# Design review: a minibinder for a putative TIGR02293 antitoxin

The starting design is a helical minibinder of 63 residues, set against the C-terminal part of a putative toxin-antitoxin system antitoxin component (TIGR02293 family) from Pseudomonadota. Every structure and binding outcome here comes from computation, not experiment.

Target sequence: MAANFVDAQVPAAPAAVAQDRTASYLLPPRALGAQTYRLSPVERAQRVKQGVPARELVAVSQAMGLPREQLMRVLGLARSTVERKIAQRGTLSQPEGERLIGLERLIGQVDAMVRESAGGDSGEGAADFDAARWFARWMAEPVAALGGMAPQDLLDTADGREAVSTLLLQIQSGAYA

Starting binder: MYEGLTREERFEELLKEAVDGLKEAKKEGISEGKAMQDADDPELSTYFLNKEFWKELKKRLKE

Folding the sequences together gives this model.
């Protein structure tokens, strides 16, 4: 009599362990935005709904070379609330997470655009380009195409982030007047 | 006031500035990526996203 059942030696879900999305520890911190940018819109939405770890904001601030309090101000986040969630290893609310993920997406967009403009991964200079640190400097400067606002003044709303995304594409293509 | 430079003329000025700066960075052992991300000229800094700018930059750096 065969007493073996299908479940006797069912492997654990190994793919999530071996190829999980924690690639941030395998890549330079400046590559975090690129990871987020490569997610599908559905996958980004799922991360926001599941709860973005509050400590991801710390990683983004480190990648950008900004004090995390300054990053919270740029994203319109309540400092005391977010600091408590960081200390407790908690997650961001959906509105907080959407703002952080939206910023990561913009940084990843810059990274992808520079790599594309430089001819993919062939250029040594493009491989060293730090999109997060570049974005942090770029976002602080007023832009005429934004009515004299700086990109950082628009990062706390979805429409503002979309305007910044469109501006970046216009710069890449030369349609920027 | 000053109206002199077309878009194309400004592009050329920035391209020359980038070539000179990157050649100087190379002499000092500074990578191209670091020199580009740290460029002080805000207008030049944005041209590092532009496709045509990169194409022309690479061509001139090989000269």
């Amino acid at each position: 009599m065969a007493a073996n059942f299908v479940d006797a030696q069912v492997p654990a879900a190994p793919a999530a362990v071996a190829q999980d999305r924690t690639a941030s520890y395998l890549l330079p911190p400046r590559a975090l935005g690129a990871q987020t940018y490569r997610l599908s819109p559905v996958e980004r939405a799922q991360r926001v709904k599941q709860g973005v770890p509050a400590r991801e904001l710390v990683a983004v601030s480190q990648a950008m070379g900004l004090p995390r309090e300054q990053l919270m101000r740029v994203l319109g986040l309540a400092r005391s609330t977010v600091e408590r969630k960081i200390a407790q290893r908690g997650t961001l609310s959906q509105p907080e997470g959407e703002r952080l993920i939206g910023l990561e997406r913009l940084i990843g967009q810059v990274d992808a655009m520079v790599r594309e403009s430089a001819g993919g991964d062939s250029g040594e200079g493009a491989a060293d380009f730090d999109a997060a640190r570049w974005f942090a400097r770029w976002m602080a400067e007023p832009v005429a195409a934004l009515g004299g606002m700086a990109p950082q003044d628009l990062l706390d709303t979805a429409d503002g982030r979309e305007a910044v995304s469109t501006l970046l594409l216009q710069i890449q293509s030369g349609a920027y007047a | 006031m000053y109206e002199g430079l077309t878009r194309e003329e400004r592009f050329e000025e920035l391209l020359k500035e980038a070539v000179d700066g990157l050649k100087e960075a190379k002499k000092e052992g500074i990578s191209e990526g670091k020199a580009m991300q740290d460029a002080d000229d805000p207008e030049l800094s944005t041209y590092f996203l532009n496709k045509e700018f990169w194409k022309e930059l690479k061509k001139r750096l090989k000269e």

Binder helix 3 rests on a largely nonpolar surface: L49 lies against target M113, W134 and I171, T46 meets I171, and S45 hydrogen-bonds to W134. Helix 2 and its flanking loops reach target D128, F129, D130 and R137. On helix 4, binder K51 forms a salt bridge with target E116, while W54 and K58 lean on target A118.

Each trial mutates the best design so far, and a mutation is carried forward only if it strengthens predicted binding.

## Trial 1: L49->P

With L49->P in binder helix 3, predicted binding is weaker. Leucine contacts target M113, W134 and I171, and its backbone hydrogen-bonds to S117. The proline variant cannot be placed reliably, so its contacts are unknown. Proline is shorter and lacks a backbone NH, which could both reduce packing and distort the helix.

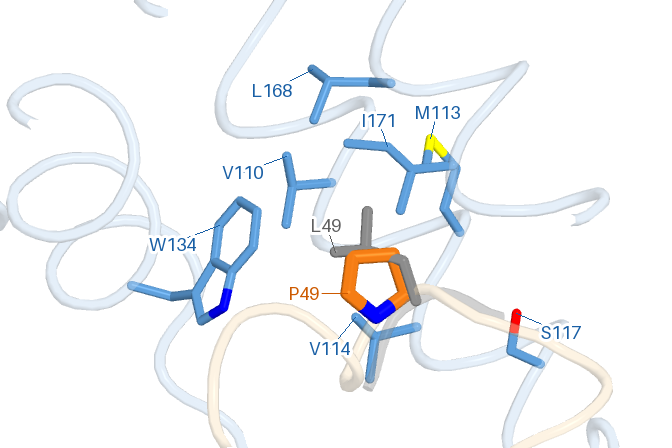
L49->P, with the old side chain in gray, the new one in orange, and target residues including M113, W134 and I171 in blue. Here and below, any dashes link polar atoms that lie close in one sampled model; the text goes by what most predictions agree on, which may be fewer bonds.

## Trial 2: N50->W

N50->W, in the loop after binder helix 3, weakens predicted binding. Asparagine hydrogen-bonds to the backbone of target I171, whereas tryptophan rests against G174. A large ring laid on a glycine seems a poor exchange for a well-placed polar bond.

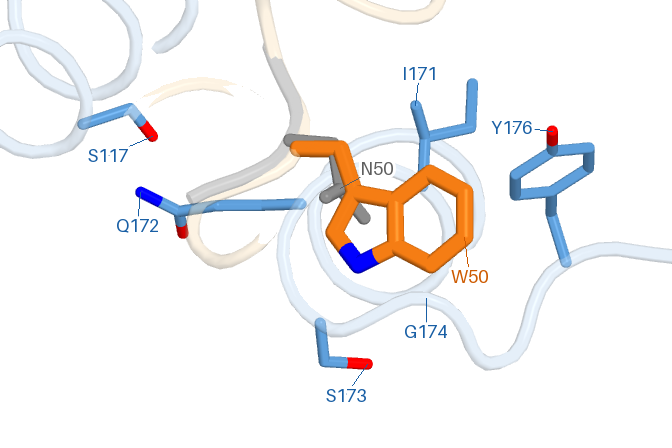
N50->W beside target I171, Q172, G174 and Y176.

## Trial 3: L49->Y

Predicted binding is far weaker after L49->Y. Leucine fits among target M113, W134 and I171, but the tyrosine variant has no dependable modelled position. Its rigid ring and polar hydroxyl may be hard to accommodate among these nonpolar side chains.

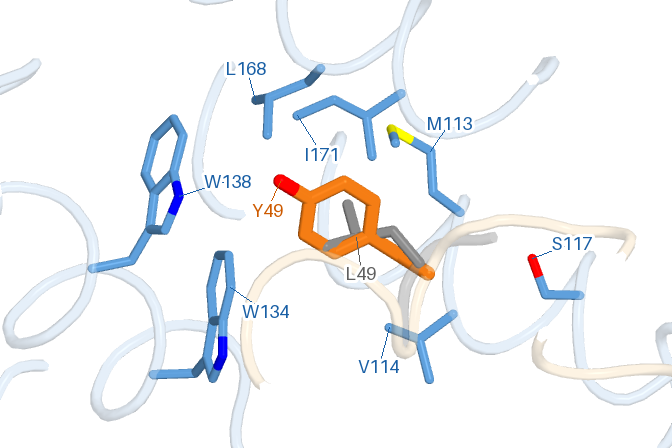
L49->Y among target M113, V114, W134 and I171.

## Trial 4: T46->S

T46->S leaves predicted binding about the same and is not kept. On binder helix 3, threonine sits against target I171, while serine only grazes W134, W138 and I171. The methyl group that distinguishes threonine apparently contributes little in this design.

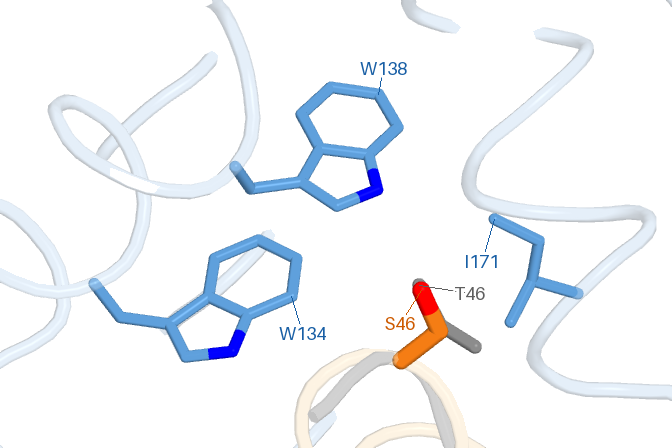
T46->S facing target W134, W138 and I171.

## Trial 5: N50->E

The mutation N50->E gives weaker predicted binding. The hydrogen bond to the target I171 backbone disappears, and glutamate only skims that residue and others nearby. Asparagine's amide can donate a hydrogen bond to a backbone carbonyl, which a carboxylate cannot. Since tryptophan also loses this bond, its absence is a plausible common cause.

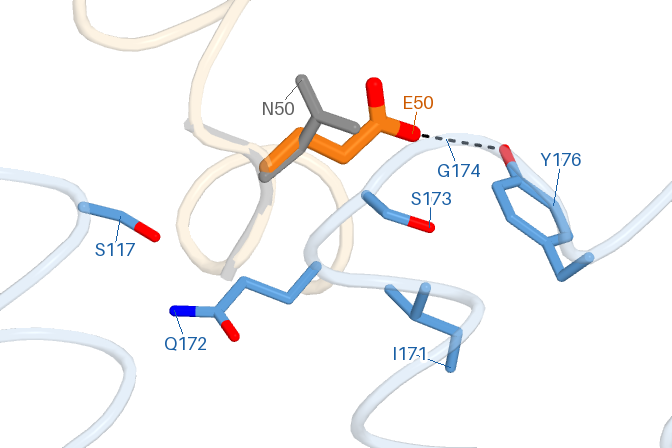
N50->E near target S117, I171, Q172 and Y176.

## Trial 6: S45->H

S45->H makes predicted binding stronger and is carried forward. Like serine, histidine at this helix 3 position hydrogen-bonds to target W134 through both backbone and side chain. It also packs against W134, R137 and W138. The imidazole ring probably helps by preserving the polar interaction while offering a flat surface to the tryptophans and arginine.

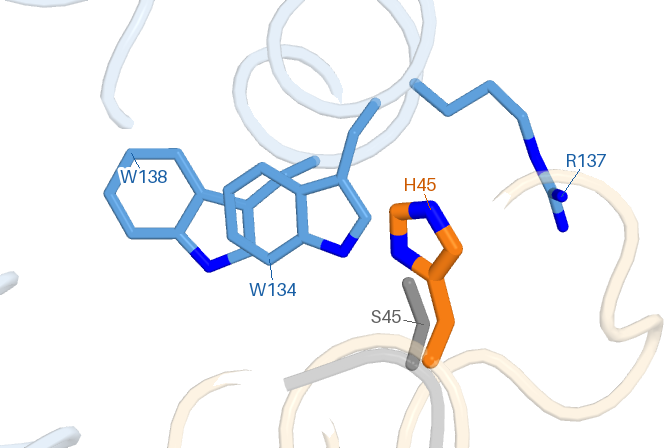
S45->H with target W134, R137 and W138.

## Trial 7: K34->Y

K34->Y in binder helix 2 leads to much weaker predicted binding. Lysine only brushes target D128 and F129, and tyrosine has similarly faint contact with target R30 and D128. Elsewhere, binder Q37 loses its hydrogen bond to the target D130 backbone. That may contribute, but the contacts at position 34 do not explain so large a drop.

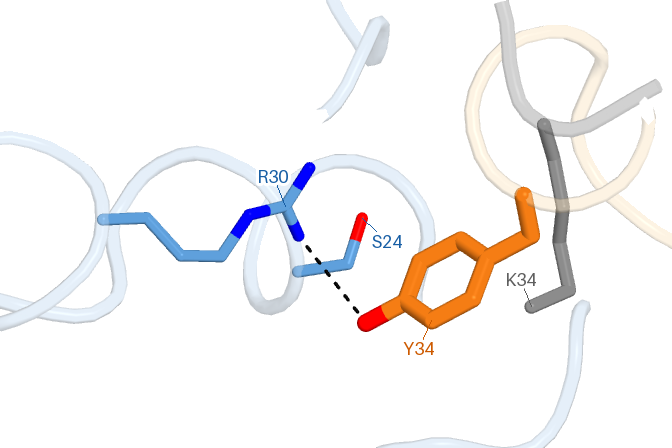
K34->Y shown with target S24 and R30.

## Trial 8: A39->Y

Predicted binding weakens with A39->Y, in the loop after binder helix 2. Both residues hydrogen-bond to target R137 through their backbone, and the ring adds no contact. The contacts therefore leave this loss unexplained.

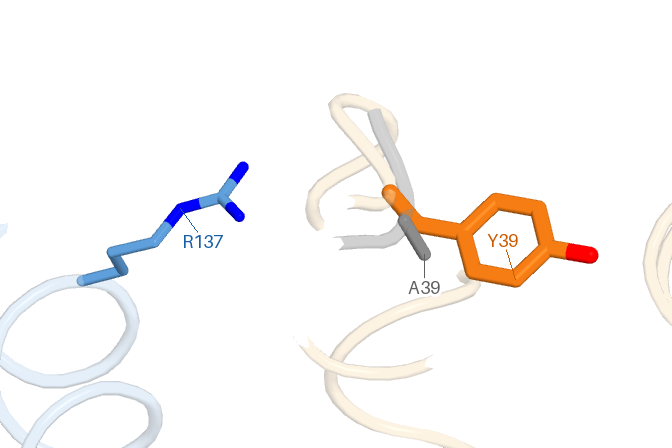
A39->Y next to target R137.

## Trial 9: G33->L

After G33->L, predicted binding is essentially unchanged, so glycine stays in helix 2. Leucine turns glancing contact with target G125, A126 and F129 into real packing, but binder M36 no longer rests on F129. The gain and the loss may cancel.

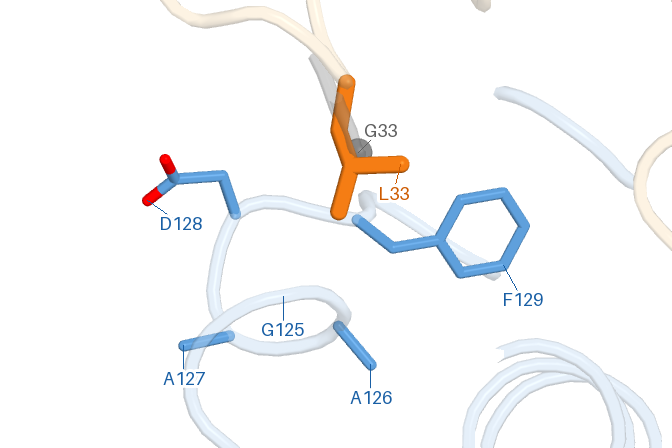
G33->L alongside target G125 through F129.

## Trial 10: Q37->F

Weaker predicted binding follows Q37->F in binder helix 2. Phenylalanine retains the backbone hydrogen bond to target R137 and lies against R133 and W134, but cannot make glutamine's bond to the D130 backbone. Binder H45 also loses its packing with target W138, as does binder L49 with target M113. The ring appears to cost a polar anchor and disturb the fit of helix 3.

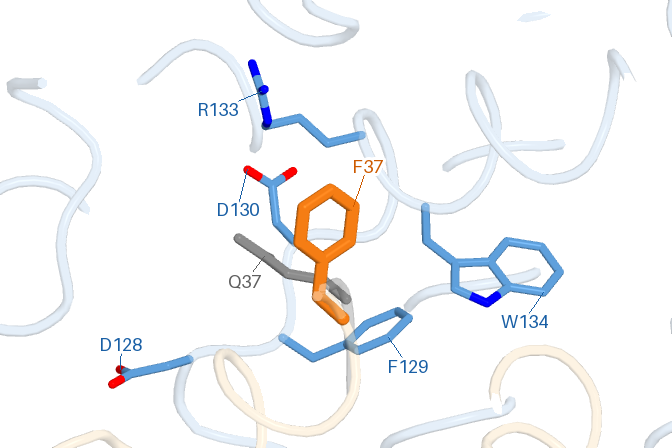
Q37->F near target F129, D130, R133 and W134.

## Trial 11: K58->R

With K58->R in binder helix 4, predicted binding is stronger, and the mutation joins S45->H in the best design so far. Both side chains hydrogen-bond to the backbone of target A118, and only lysine also packs against it. Arginine's guanidinium might offer better bonding geometry, but the contacts alone do not account for the gain.

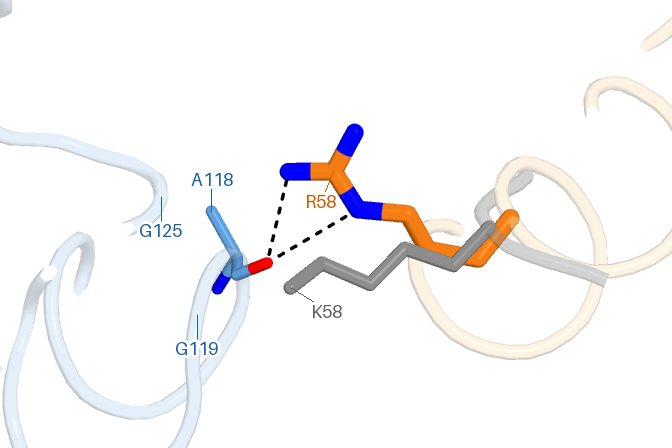
K58->R beside target A118, G119 and G125.

## Trial 12: L49->K

L49->K makes predicted binding far weaker. Leucine's fit against target M113, W134 and I171 gives way to an arrangement too uncertain to interpret. A likely difficulty is the cost of taking lysine's charged tip out of water and placing it against a nonpolar surface.

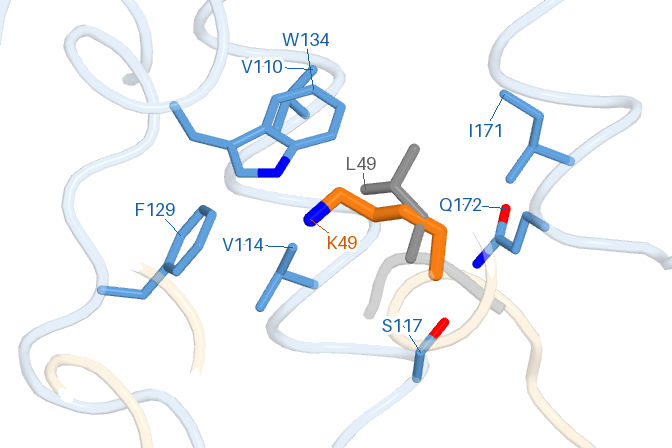
L49->K among target V114, S117, W134 and I171.

## Trial 13: F48->I

Predicted binding strengthens with F48->I, which is kept alongside S45->H + K58->R. Phenylalanine on binder helix 3 scarcely reaches target V114, whereas isoleucine nestles against V114, F129 and W134. Binder S31 gains packing with target A127 and a hydrogen bond to its backbone, and binder Q37 now meets target W134. The smaller, branched side chain may let the two surfaces settle closer together.

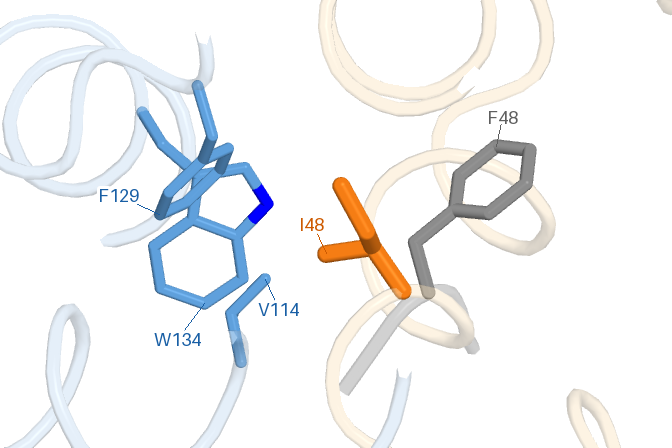
F48->I facing target V114, F129 and W134.

## Trial 14: R7->P

R7->P has little effect on predicted binding and is not adopted. From binder helix 1, arginine makes only marginal contact with target Y176 and A177, and proline has no consistent partner. Binder S31 also stops packing against target A127. Neither interaction seems to matter much.

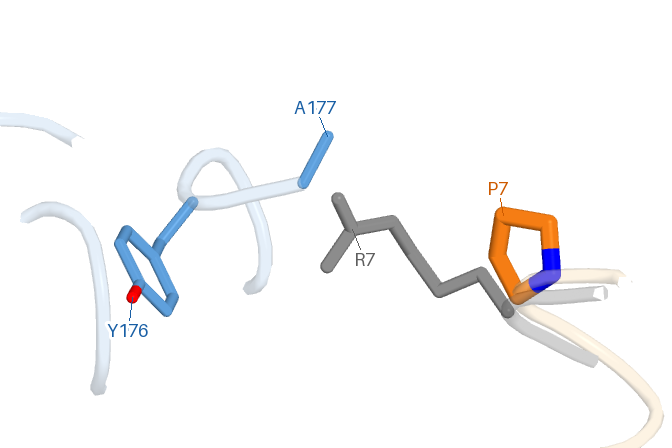
R7->P with target Y176 and A177.

## Trial 15: D40->N

Predicted binding holds about level with D40->N, so aspartate remains. This binder loop residue hydrogen-bonds to target R137 through its backbone, which probably explains why the charge can go. Binder S31 loses its hydrogen bond and packing with target A127, at no evident cost.

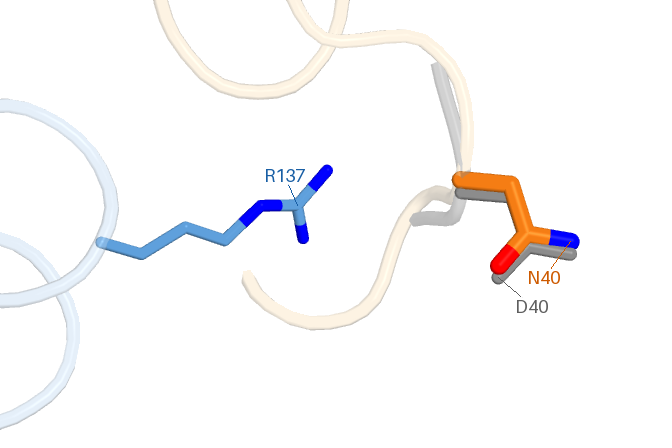
D40->N beside target R137.

## Trial 16: L49->F

The result of L49->F is far weaker predicted binding. Phenylalanine keeps leucine's partners and adds target V114, L168 and Q172. Binder K34 gains packing with target D128, and binder H45 a hydrogen bond to target R137. However, binder H45 and T46 both lose their packing with target W138, and binder S31 loses its bond to target D128. The larger ring may wedge neighbouring parts of the interface out of position: touching more residues need not mean fitting better.

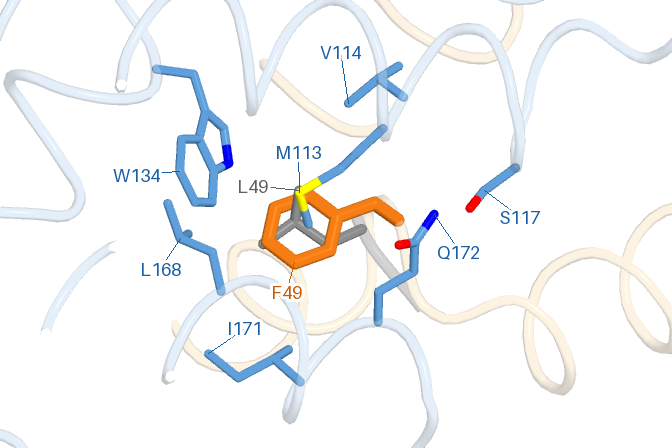
L49->F among target M113, V114, W134, L168 and I171.

## Trial 17: Q37->Y

Q37->Y sharply weakens predicted binding. Glutamine lies against target F129, D130 and W134 and hydrogen-bonds to the D130 backbone. Tyrosine packs with R133 and W134 and loses that bond, though its own backbone still holds R137. Binder H45 gains a bond to target R137, but binder D40 loses one, and binder T46 comes away from target W138. As with phenylalanine, a ring here seems to remove an anchor and unsettle nearby contacts.

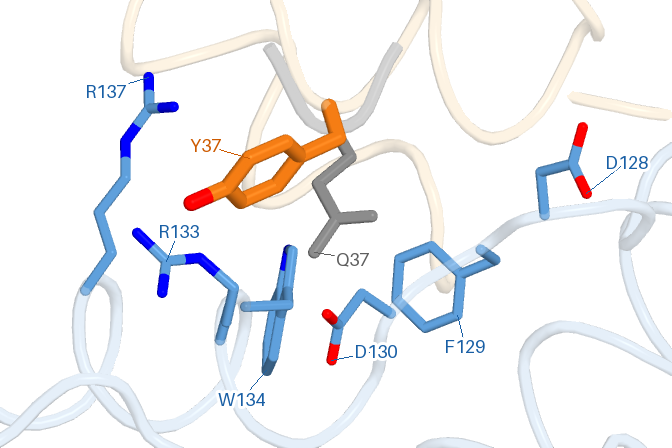
Q37->Y near target F129, D130, R133, W134 and R137.

## Trial 18: Q37->D

Predicted binding is weaker with Q37->D. Aspartate keeps the packing with target F129 and the backbone bond to R137, but loses glutamine's contacts with D130 and W134. Binder H45 also loses its packing with target W138. Bulk cannot be the whole problem at this position, since small and large replacements alike give up the hydrogen bond to the D130 backbone.

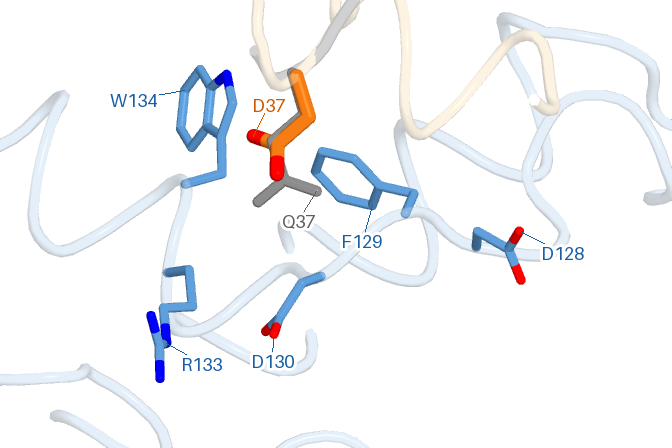
Q37->D with target D128, F129, D130 and W134.

## Trial 19: D40->K

D40->K produces no appreciable change in predicted binding and is not carried forward. The backbone hydrogen bond to target R137 survives the charge reversal. Together with the asparagine result, this suggests that the position works through its main chain.

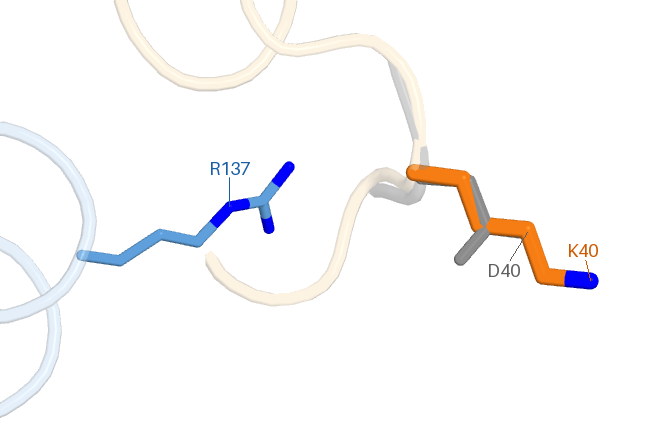
D40->K next to target R137.

## Final design: S45->H + F48->I + K58->R

The best design overall carries S45->H + F48->I + K58->R. Its predicted binding is far stronger than that of the starting design, and its interface is modelled with confidence.

Final binder: MYEGLTREERFEELLKEAVDGLKEAKKEGISEGKAMQDADDPELHTYILNKEFWKELRKRLKE

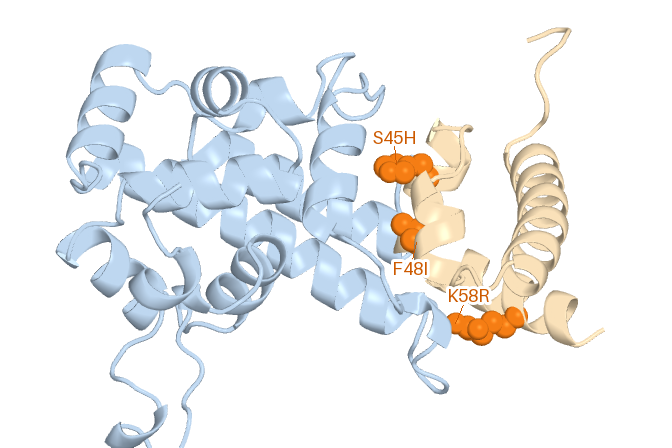
The final complex, with the target in pale blue, the binder in pale orange, and the side chains changed by S45->H + F48->I + K58->R as orange spheres.

## What this target wants from a binder

The predictions favor a closely fitted helix 3 against the target surface formed by M113, V114, F129, W134, W138 and I171. Medium-sized aliphatic side chains do best here: isoleucine at binder position 48 and leucine at 49. Proline at 49 weakens predicted binding, and phenylalanine, tyrosine or lysine weakens it greatly. At 45, histidine is favored, combining a hydrogen bond with ring packing.

Around this core, the predictions favor polar side chains that reach the target's backbone: binder Q37 to target D130, N50 to I171, and R58 to A118. Aromatic and acidic replacements at 37 and 50 are disfavored. So is tyrosine at 34 or 39, for less clear reasons. Binder K51 and W54 contact the target around S117 in both the starting and final designs, but their contributions are untested.

Binder positions 7, 33, 40 and 46 tolerate the mutations tried without gaining from them, and charge at 40 appears unimportant. Overall, the predictions favor preserving the backbone-directed hydrogen bonds and avoiding added bulk that makes new contacts at the expense of existing ones.